Client: The target is a MarR family transcriptional regulator from Amedibacillus dolichus.

Target sequence: MKQVEEMEIVRRLYHVVNRMRKQGLQRVQEKKTPHPVAAREIMILDAIEQNQKPMKMNDISTHFNITPAAVSQVMKHLEKKEWIERVIFEDDRRSVYIRVSEKGKEALEENEQHMIQNLLGFIEWIGEEDAQALIRIMEKAAVYVEKKGDRKCQS

Starting antibody Fv: VH: EVQLVESGGGLVQPGRSLRLSCTASGFNFSIFYMDWVRQAPGKGLEWVAEIKVEPAGYHTEYAESVKGRFTISRDDSKSIVYLQMNSLRTEDTALYYCTRLMLTFKDGLLVAFMDVWGKGTTVTVSS VL: DIQMTQSPSSVSASVGDRVTITCRASQSIGLYLNWYQQKPGKAPKLLIYKADTLQSGVPSRFSGSGSGTDFTLTISSLQPEDFASYFCQQTYDYPYTFGGGTKVEME

Predicted starting complex, target first:
């Protein structure tokens, strides 16, 4: 592939990505798409639920590779919504454990339903052939990102 | 509490029309598919119709026995699903249930089931 | 349309009995099978989805098994509140057809 052709592909991709990002911000402003902070809270809540057993507060910080202060803020918001609850085990009373409440499980179910409906609508819009191509391309991209991440910690 | 309440049933002559309504409460109505299922007296369950949601263009599906005669629709602002039944026949006589269709990932599969049902509204088509 | 055949159509049983109900699809439906309970004068209630997964709040005496075309609902020890009709339903493809039902009656 000639360098000029590569630069044109990069230019077109850059503009498509920026157009999608701009449209995403507009939808958040119009409250049609959750704020990125709310999406992170759902991801953390889901990860706690997927653990199947109460999770230590310290494990949450390590699992998501985020600061203790950031974890504290997310957990504070989740507690305020009553989506999580604290658990203290008799054999480890020095540790605070967290599990998803029933209200939190309902929130996860509603979020999953919302995500599923949006994906189904999108797949119907672009059609099956393009959907299959998109999956193939995204899988290649995921491998690329994984390999790139493996290199950047080399010193 | 999650509830579905049907209304609009009654006794009608063959060839006439009825509109059923189902009012939903206690959940975010706009993100769930809604279905109608009917049960003739002393008989089993028959799936009738489904309406999808806004991202899917509110697309609909119908049982062959009602296609062209029945129309399912929804008003998300009022949390109501409707079933417009035209050209009614005696074999349409049944108890009509409104149901919520749940979609979820379970063990790597996207599965569907009806987790909430109303009490039903009776339609009798008789001369 | 995918035909769902239930057997038996009825069964007489006593409290404490093990009850087995079968459901057969006219083609493979994978694991896309649900079971519902309907008591007289009441709406159906979901018991099991994905062939083997109990809905929240359903007693553990109920279990489901099978895949493909042959499915089974088992009540390990029948209780008085279990006398009801039971329906299978496939959700593999539209129309979402139900089985003809199985009535579990007191002997």

Consultant: All structures and binding outcomes here are computed predictions, not laboratory measurements.

Client: Numbering each chain sequentially, what does heavy-chain I31K in CDR-H1 do?

Consultant: The modelled interface deteriorates sharply. Heavy-chain I31 rests against target E110 and Q113 and makes a backbone hydrogen bond to Q113. With lysine, the antibody cannot be placed reliably, so there are no new contacts to interpret. The position may need a nonpolar side chain despite the nearby glutamate. The starting design remains the template.

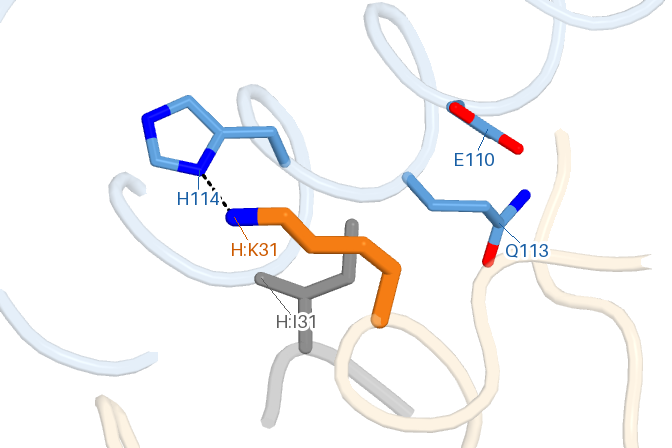
Heavy-chain I31K, with the old side chain in gray, the new one in orange, and target E110, Q113 and H114 in blue. The close-ups each come from a single predicted structure, whose polar contacts are dashed; the discussion ignores those that don't recur across predictions.

Client: What about heavy-chain H59Y, in CDR-H2?

Consultant: That design is a poorer predicted binder. The histidine lies against target E124 and hydrogen-bonds to it, whereas the tyrosine design has no dependable binding geometry. Tyrosine can also donate a hydrogen bond, so the difficulty may be its larger ring.

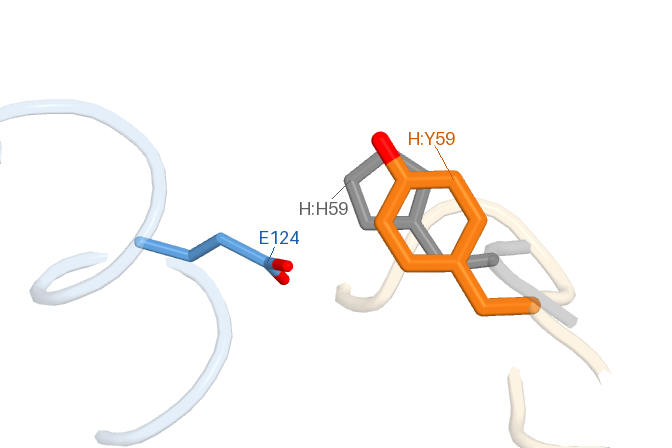
Heavy-chain H59Y beside target E124.

Client: How does heavy-chain N28Q in CDR-H1 fare?

Consultant: Predicted binding is about the same. The asparagine only grazes target E110, while the glutamine design makes a backbone hydrogen bond to it. That bond brings no evident advantage, and the template keeps asparagine.

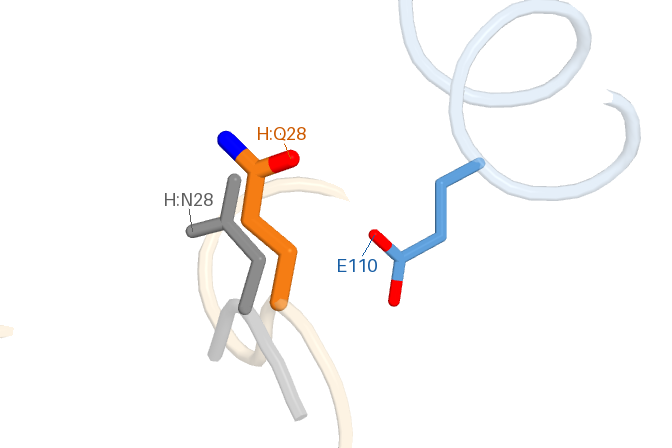
Heavy-chain N28Q beside target E110.

Client: And a positive charge there, heavy-chain N28K?

Consultant: The modelled interaction is essentially unchanged. Like asparagine, lysine just brushes target E110, forming no salt bridge. Elsewhere, heavy-chain M102 settles against target E109, and heavy-chain D115 brings its own negative charge near that glutamate. Those effects may offset each other, and the substitution is not kept.

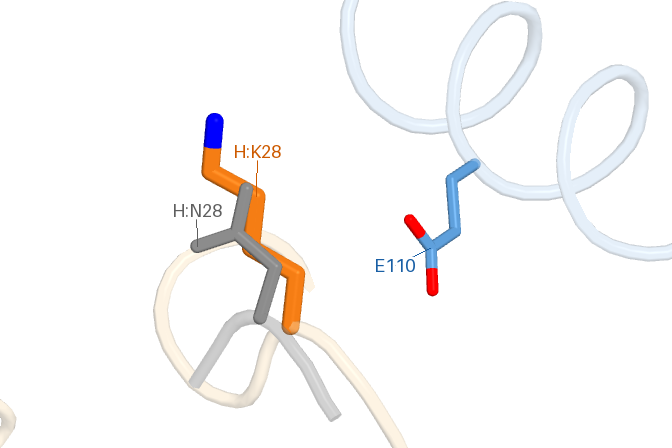
Heavy-chain N28K with target E110.

Client: What happens with heavy-chain Y33A, also in CDR-H1?

Consultant: The modelled interface holds roughly level, so the template stays. Tyrosine packs against target Q117 and hydrogen-bonds to it, while alanine hardly reaches it. Target Q113 gains packing from heavy-chain M102 but loses its backbone hydrogen bond with heavy-chain I31. The contacts do not fully explain why these losses cost so little, but the ring appears dispensable.

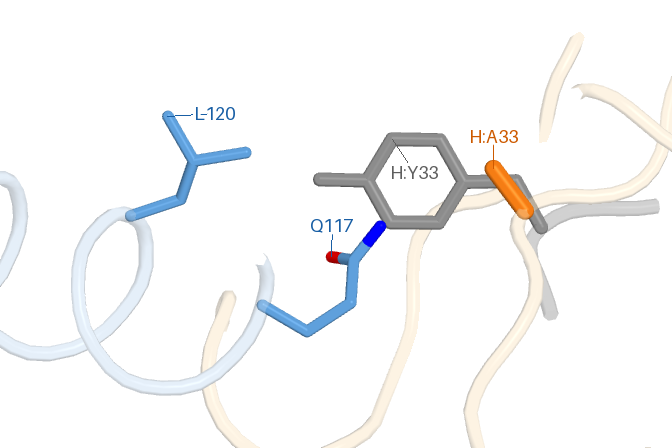
Heavy-chain Y33A with target Q117 and L120.

Client: How does heavy-chain H59F compare with the template?

Consultant: The modelled interaction gets weaker. Phenylalanine cannot reproduce histidine's hydrogen bond to target E124, and no trustworthy arrangement of the complex emerges. Since tyrosine also does worse, a bigger, less polar ring probably fits badly here, with or without a hydroxyl.

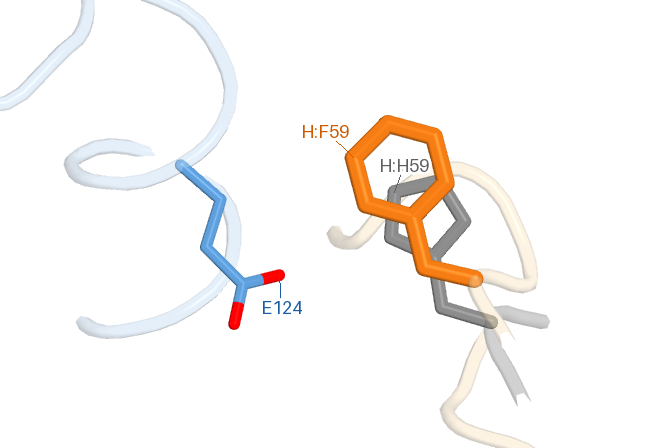
Heavy-chain H59F beside target E124.

Client: In CDR-H3, what does heavy-chain L103Y do?

Consultant: It gives a comparable predicted binder. Tyrosine preserves leucine's backbone hydrogen bond to target Q113 and its packing against target I116, and extends to target L120. Covering more of this nonpolar patch yields no clear gain, so leucine stays.

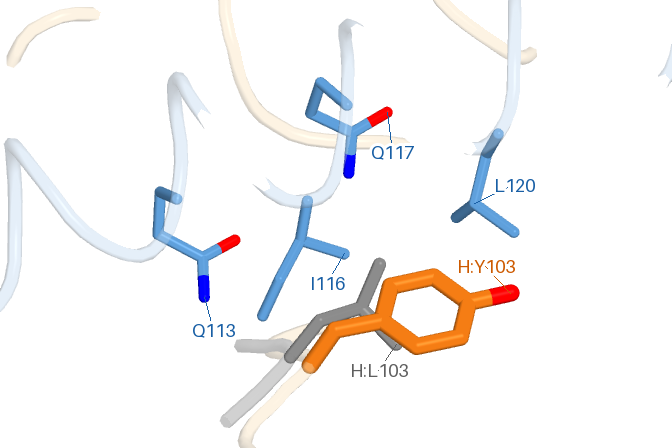
Heavy-chain L103Y among target Q113, I116, Q117 and L120.

Client: What about heavy-chain I31R?

Consultant: This is a far poorer predicted binder. Where isoleucine sits against target E110 and Q113, arginine leaves no reliable placement for the antibody. Together with lysine, it suggests that a long, charged side chain cannot stand in for compact nonpolar packing at this position.

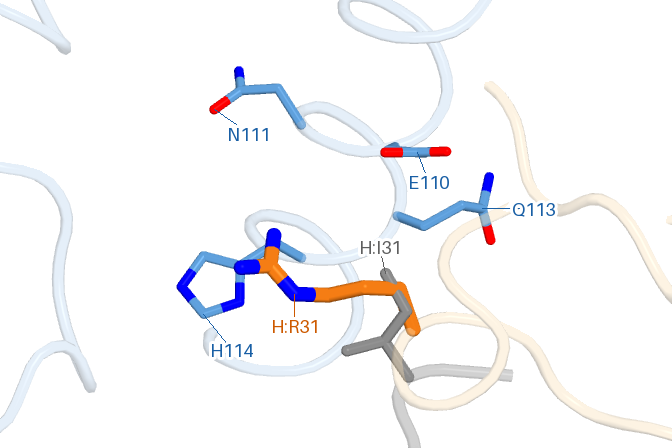
Heavy-chain I31R with target E110, N111, Q113 and H114.

Client: And heavy-chain A56R, in CDR-H2?

Consultant: The modelled interface improves, and this design becomes the template. Alanine makes only glancing contact with target G121 and E124. Arginine lies along target L120 and forms a salt bridge with E124. It probably suits the spot because its hydrocarbon stem can cover the leucine while its charged tip reaches the glutamate.

Elsewhere, heavy-chain P55 gains packing against target Q117, and heavy-chain M102 against target E109. The improvement comes despite heavy-chain D115 approaching the like-charged E109 and heavy-chain I31 losing its backbone hydrogen bond to target Q113.

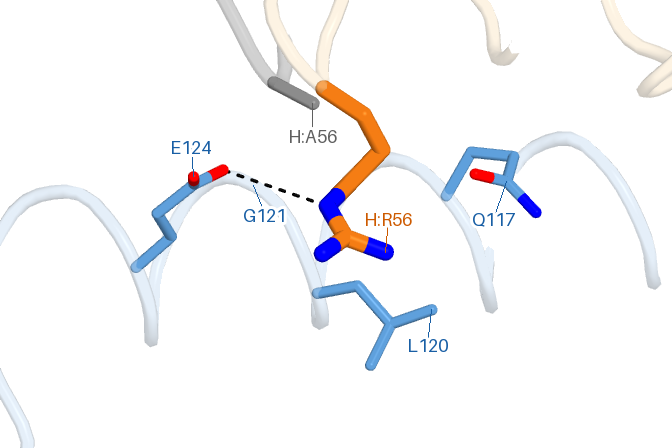
Heavy-chain A56R with target Q117, L120, G121 and E124.

Client: What does heavy-chain M102R in CDR-H3 do on that template?

Consultant: The modelled interaction gets stronger. Methionine simply packs against target E109. Arginine retains that contact and adds salt bridges to target E109 and E112, and the backbone hydrogen bond between heavy-chain I31 and target Q113 returns. Matching this acidic stretch of helix with a positive charge is the likely benefit. The template now carries heavy-chain A56R and M102R.

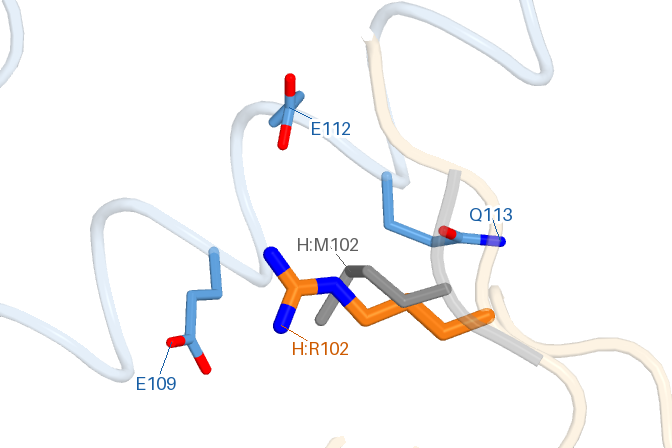
Heavy-chain M102R with target E109, E112 and Q113.

Client: How does light-chain T53V, in CDR-L2, turn out?

Consultant: Predicted binding hardly moves. Valine replaces threonine's hydroxyl with a methyl group, but neither residue is in lasting contact with the target, which probably explains the indifference. The template keeps threonine.

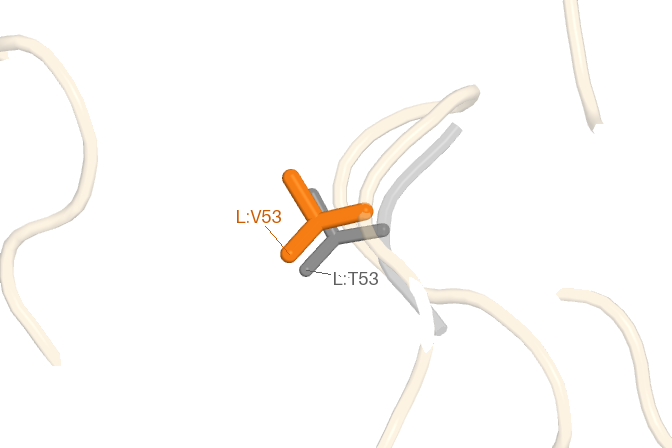
Light-chain T53V, with no target residue near enough to be drawn.

Client: What about heavy-chain F32M, in CDR-H1?

Consultant: The modelled interface is about as good as before. In the template, phenylalanine touches target E110 and Q113, whereas methionine keeps only Q113. Heavy-chain N28 now packs against E110 and trades its backbone hydrogen bond to that residue for a side-chain one, while heavy-chain I31 loses its backbone bond to Q113. The neighbouring asparagine may make up for the missing ring contact. The substitution is not carried forward.

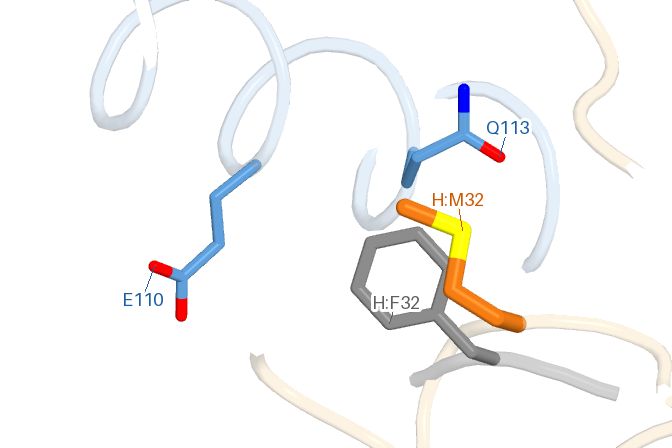
Heavy-chain F32M with target E110 and Q113.

Client: And heavy-chain T104I, in CDR-H3?

Consultant: The modelled interface deteriorates. Threonine hydrogen-bonds to target E112, but isoleucine can only lean against it. Heavy-chain F32 also loses its packing with target E110. A nonpolar contact seems a poor replacement for a hydroxyl next to this carboxylate.

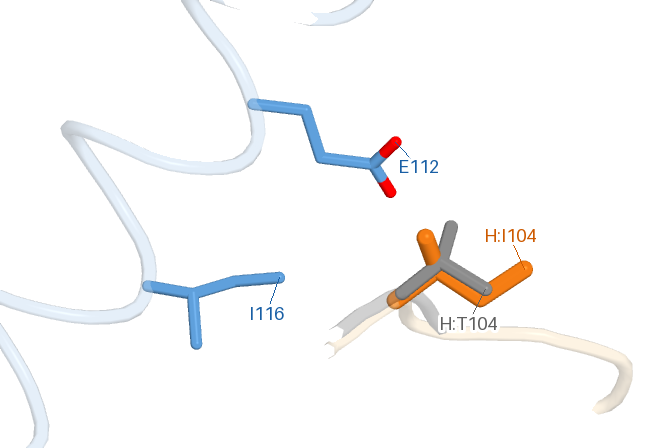
Heavy-chain T104I with target E112 and I116.

Client: What does heavy-chain T104Y give?

Consultant: It too is a poorer predicted binder than the template. Tyrosine rests on target E112 without threonine's hydrogen bond, and the bond from heavy-chain H59 to target E124 disappears as well. Having a hydroxyl is apparently not enough: it probably needs to sit close to the backbone, as threonine's does.

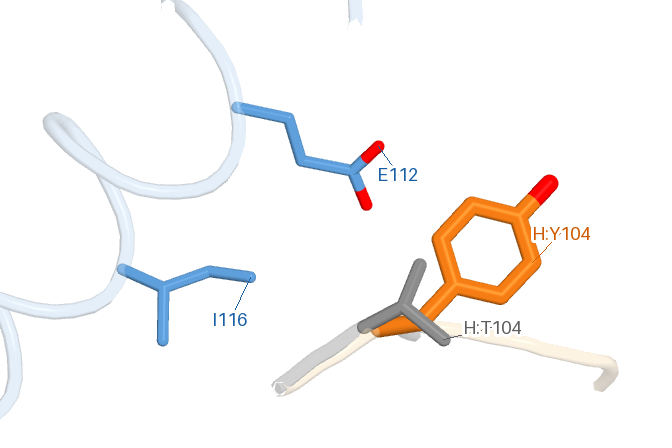
Heavy-chain T104Y with target E112 and I116.

Client: How does heavy-chain Y33F fare?

Consultant: The modelled interaction weakens. The ring still packs against target Q117, but without the hydroxyl it cannot hydrogen-bond there. Heavy-chain H59 also loses its bond to target E124. Since alanine is tolerated in the starting design, the problem may be a bulky ring that sits against the glutamine while offering it no polar partner.

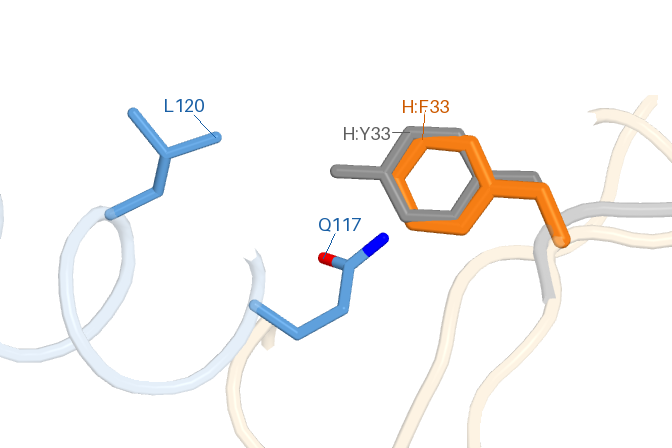
Heavy-chain Y33F with target Q117 and L120.

Client: What happens with heavy-chain I31L?

Consultant: There is no real change in predicted binding. In this template, isoleucine contacts target E110, Q113 and H114, with a backbone hydrogen bond to Q113. Leucine holds on to E110 and H114 but lets go of Q113, and the bond between heavy-chain H59 and target E124 is lost. Set beside lysine and arginine, this suggests that nonpolar character matters more than exact branching. Isoleucine stays.

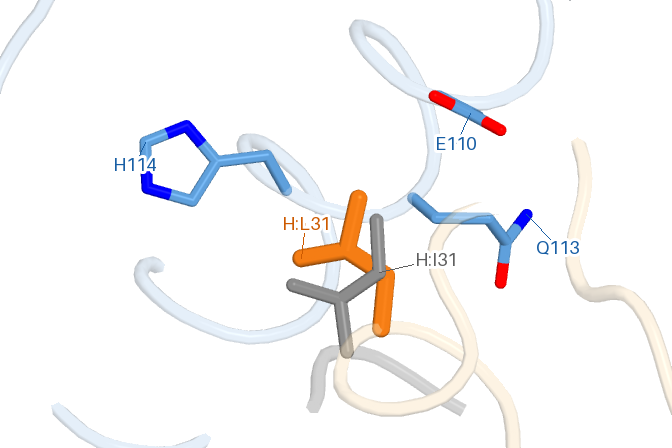
Heavy-chain I31L with target E110, Q113 and H114.

Client: And heavy-chain Y33N?

Consultant: This design is a better predicted binder and becomes the template. Asparagine gives up tyrosine's packing against target Q117 but still hydrogen-bonds to it. Q117 also gains a backbone hydrogen bond with heavy-chain I31 and a hydrogen bond with heavy-chain R56. Heavy-chain P55 shifts from Q117 to target N118, heavy-chain F32 leaves target E110, and heavy-chain H59 loses its bond to target E124.

A small polar side chain plausibly satisfies Q117 while leaving room for other partners. That reading also fits alanine, which sheds both bulk and bond and comes out even, and phenylalanine, which keeps only the bulk and does worse.

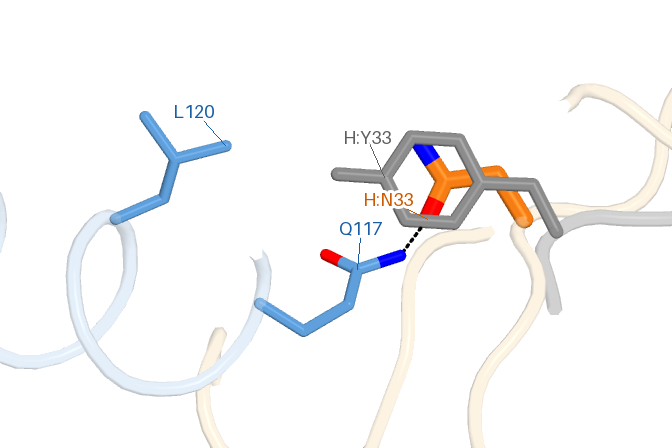
Heavy-chain Y33N with target Q117 and L120.

Client: Which design ranks highest overall?

Consultant: The one combining heavy-chain Y33N, A56R and M102R with the unchanged light chain. It is a far better predicted binder than the starting design, although confidence in its modelled interface is only moderate.

Its sequence is: VH: EVQLVESGGGLVQPGRSLRLSCTASGFNFSIFNMDWVRQAPGKGLEWVAEIKVEPRGYHTEYAESVKGRFTISRDDSKSIVYLQMNSLRTEDTALYYCTRLRLTFKDGLLVAFMDVWGKGTTVTVSS VL: DIQMTQSPSSVSASVGDRVTITCRASQSIGLYLNWYQQKPGKAPKLLIYKADTLQSGVPSRFSGSGSGTDFTLTISSLQPEDFASYFCQQTYDYPYTFGGGTKVEME

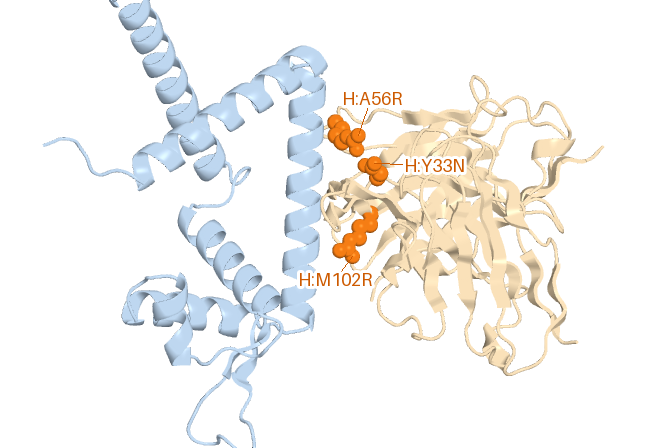
The whole complex, with the target in pale blue, the antibody in pale orange, and the side chains of heavy-chain N33, R56 and R102 as orange spheres.

Client: So what does this target want from a binder?

Consultant: The predictions favor heavy-chain loops that follow the target's helical surface from E109 to E124, with a positive charge at each end. Heavy-chain R56 pairs with target E124 and covers target L120. Heavy-chain R102 pairs with target E109, though its salt bridge to target E112 does not persist in the top design.

Between those ends, they favor short polar side chains: heavy-chain N33 for target Q117, and heavy-chain T104 for target E112. Nonpolar packing comes from isoleucine or leucine at heavy-chain position 31, against target E110 and H114, and from heavy-chain L103, F105 and L110 around target I116. Backbone hydrogen bonds tie CDR-H3 to target E112 and Q113.

They disfavor lysine or arginine at heavy-chain position 31, so a nearby glutamate alone does not justify adding a positive charge. Also best avoided on the heavy chain are phenylalanine at 33, isoleucine or tyrosine at 104, and phenylalanine or tyrosine at 59, even though the histidine's hydrogen bond appears dispensable. The substitutions at heavy-chain 28, 32 and 103 and light-chain 53 make little difference to predicted binding.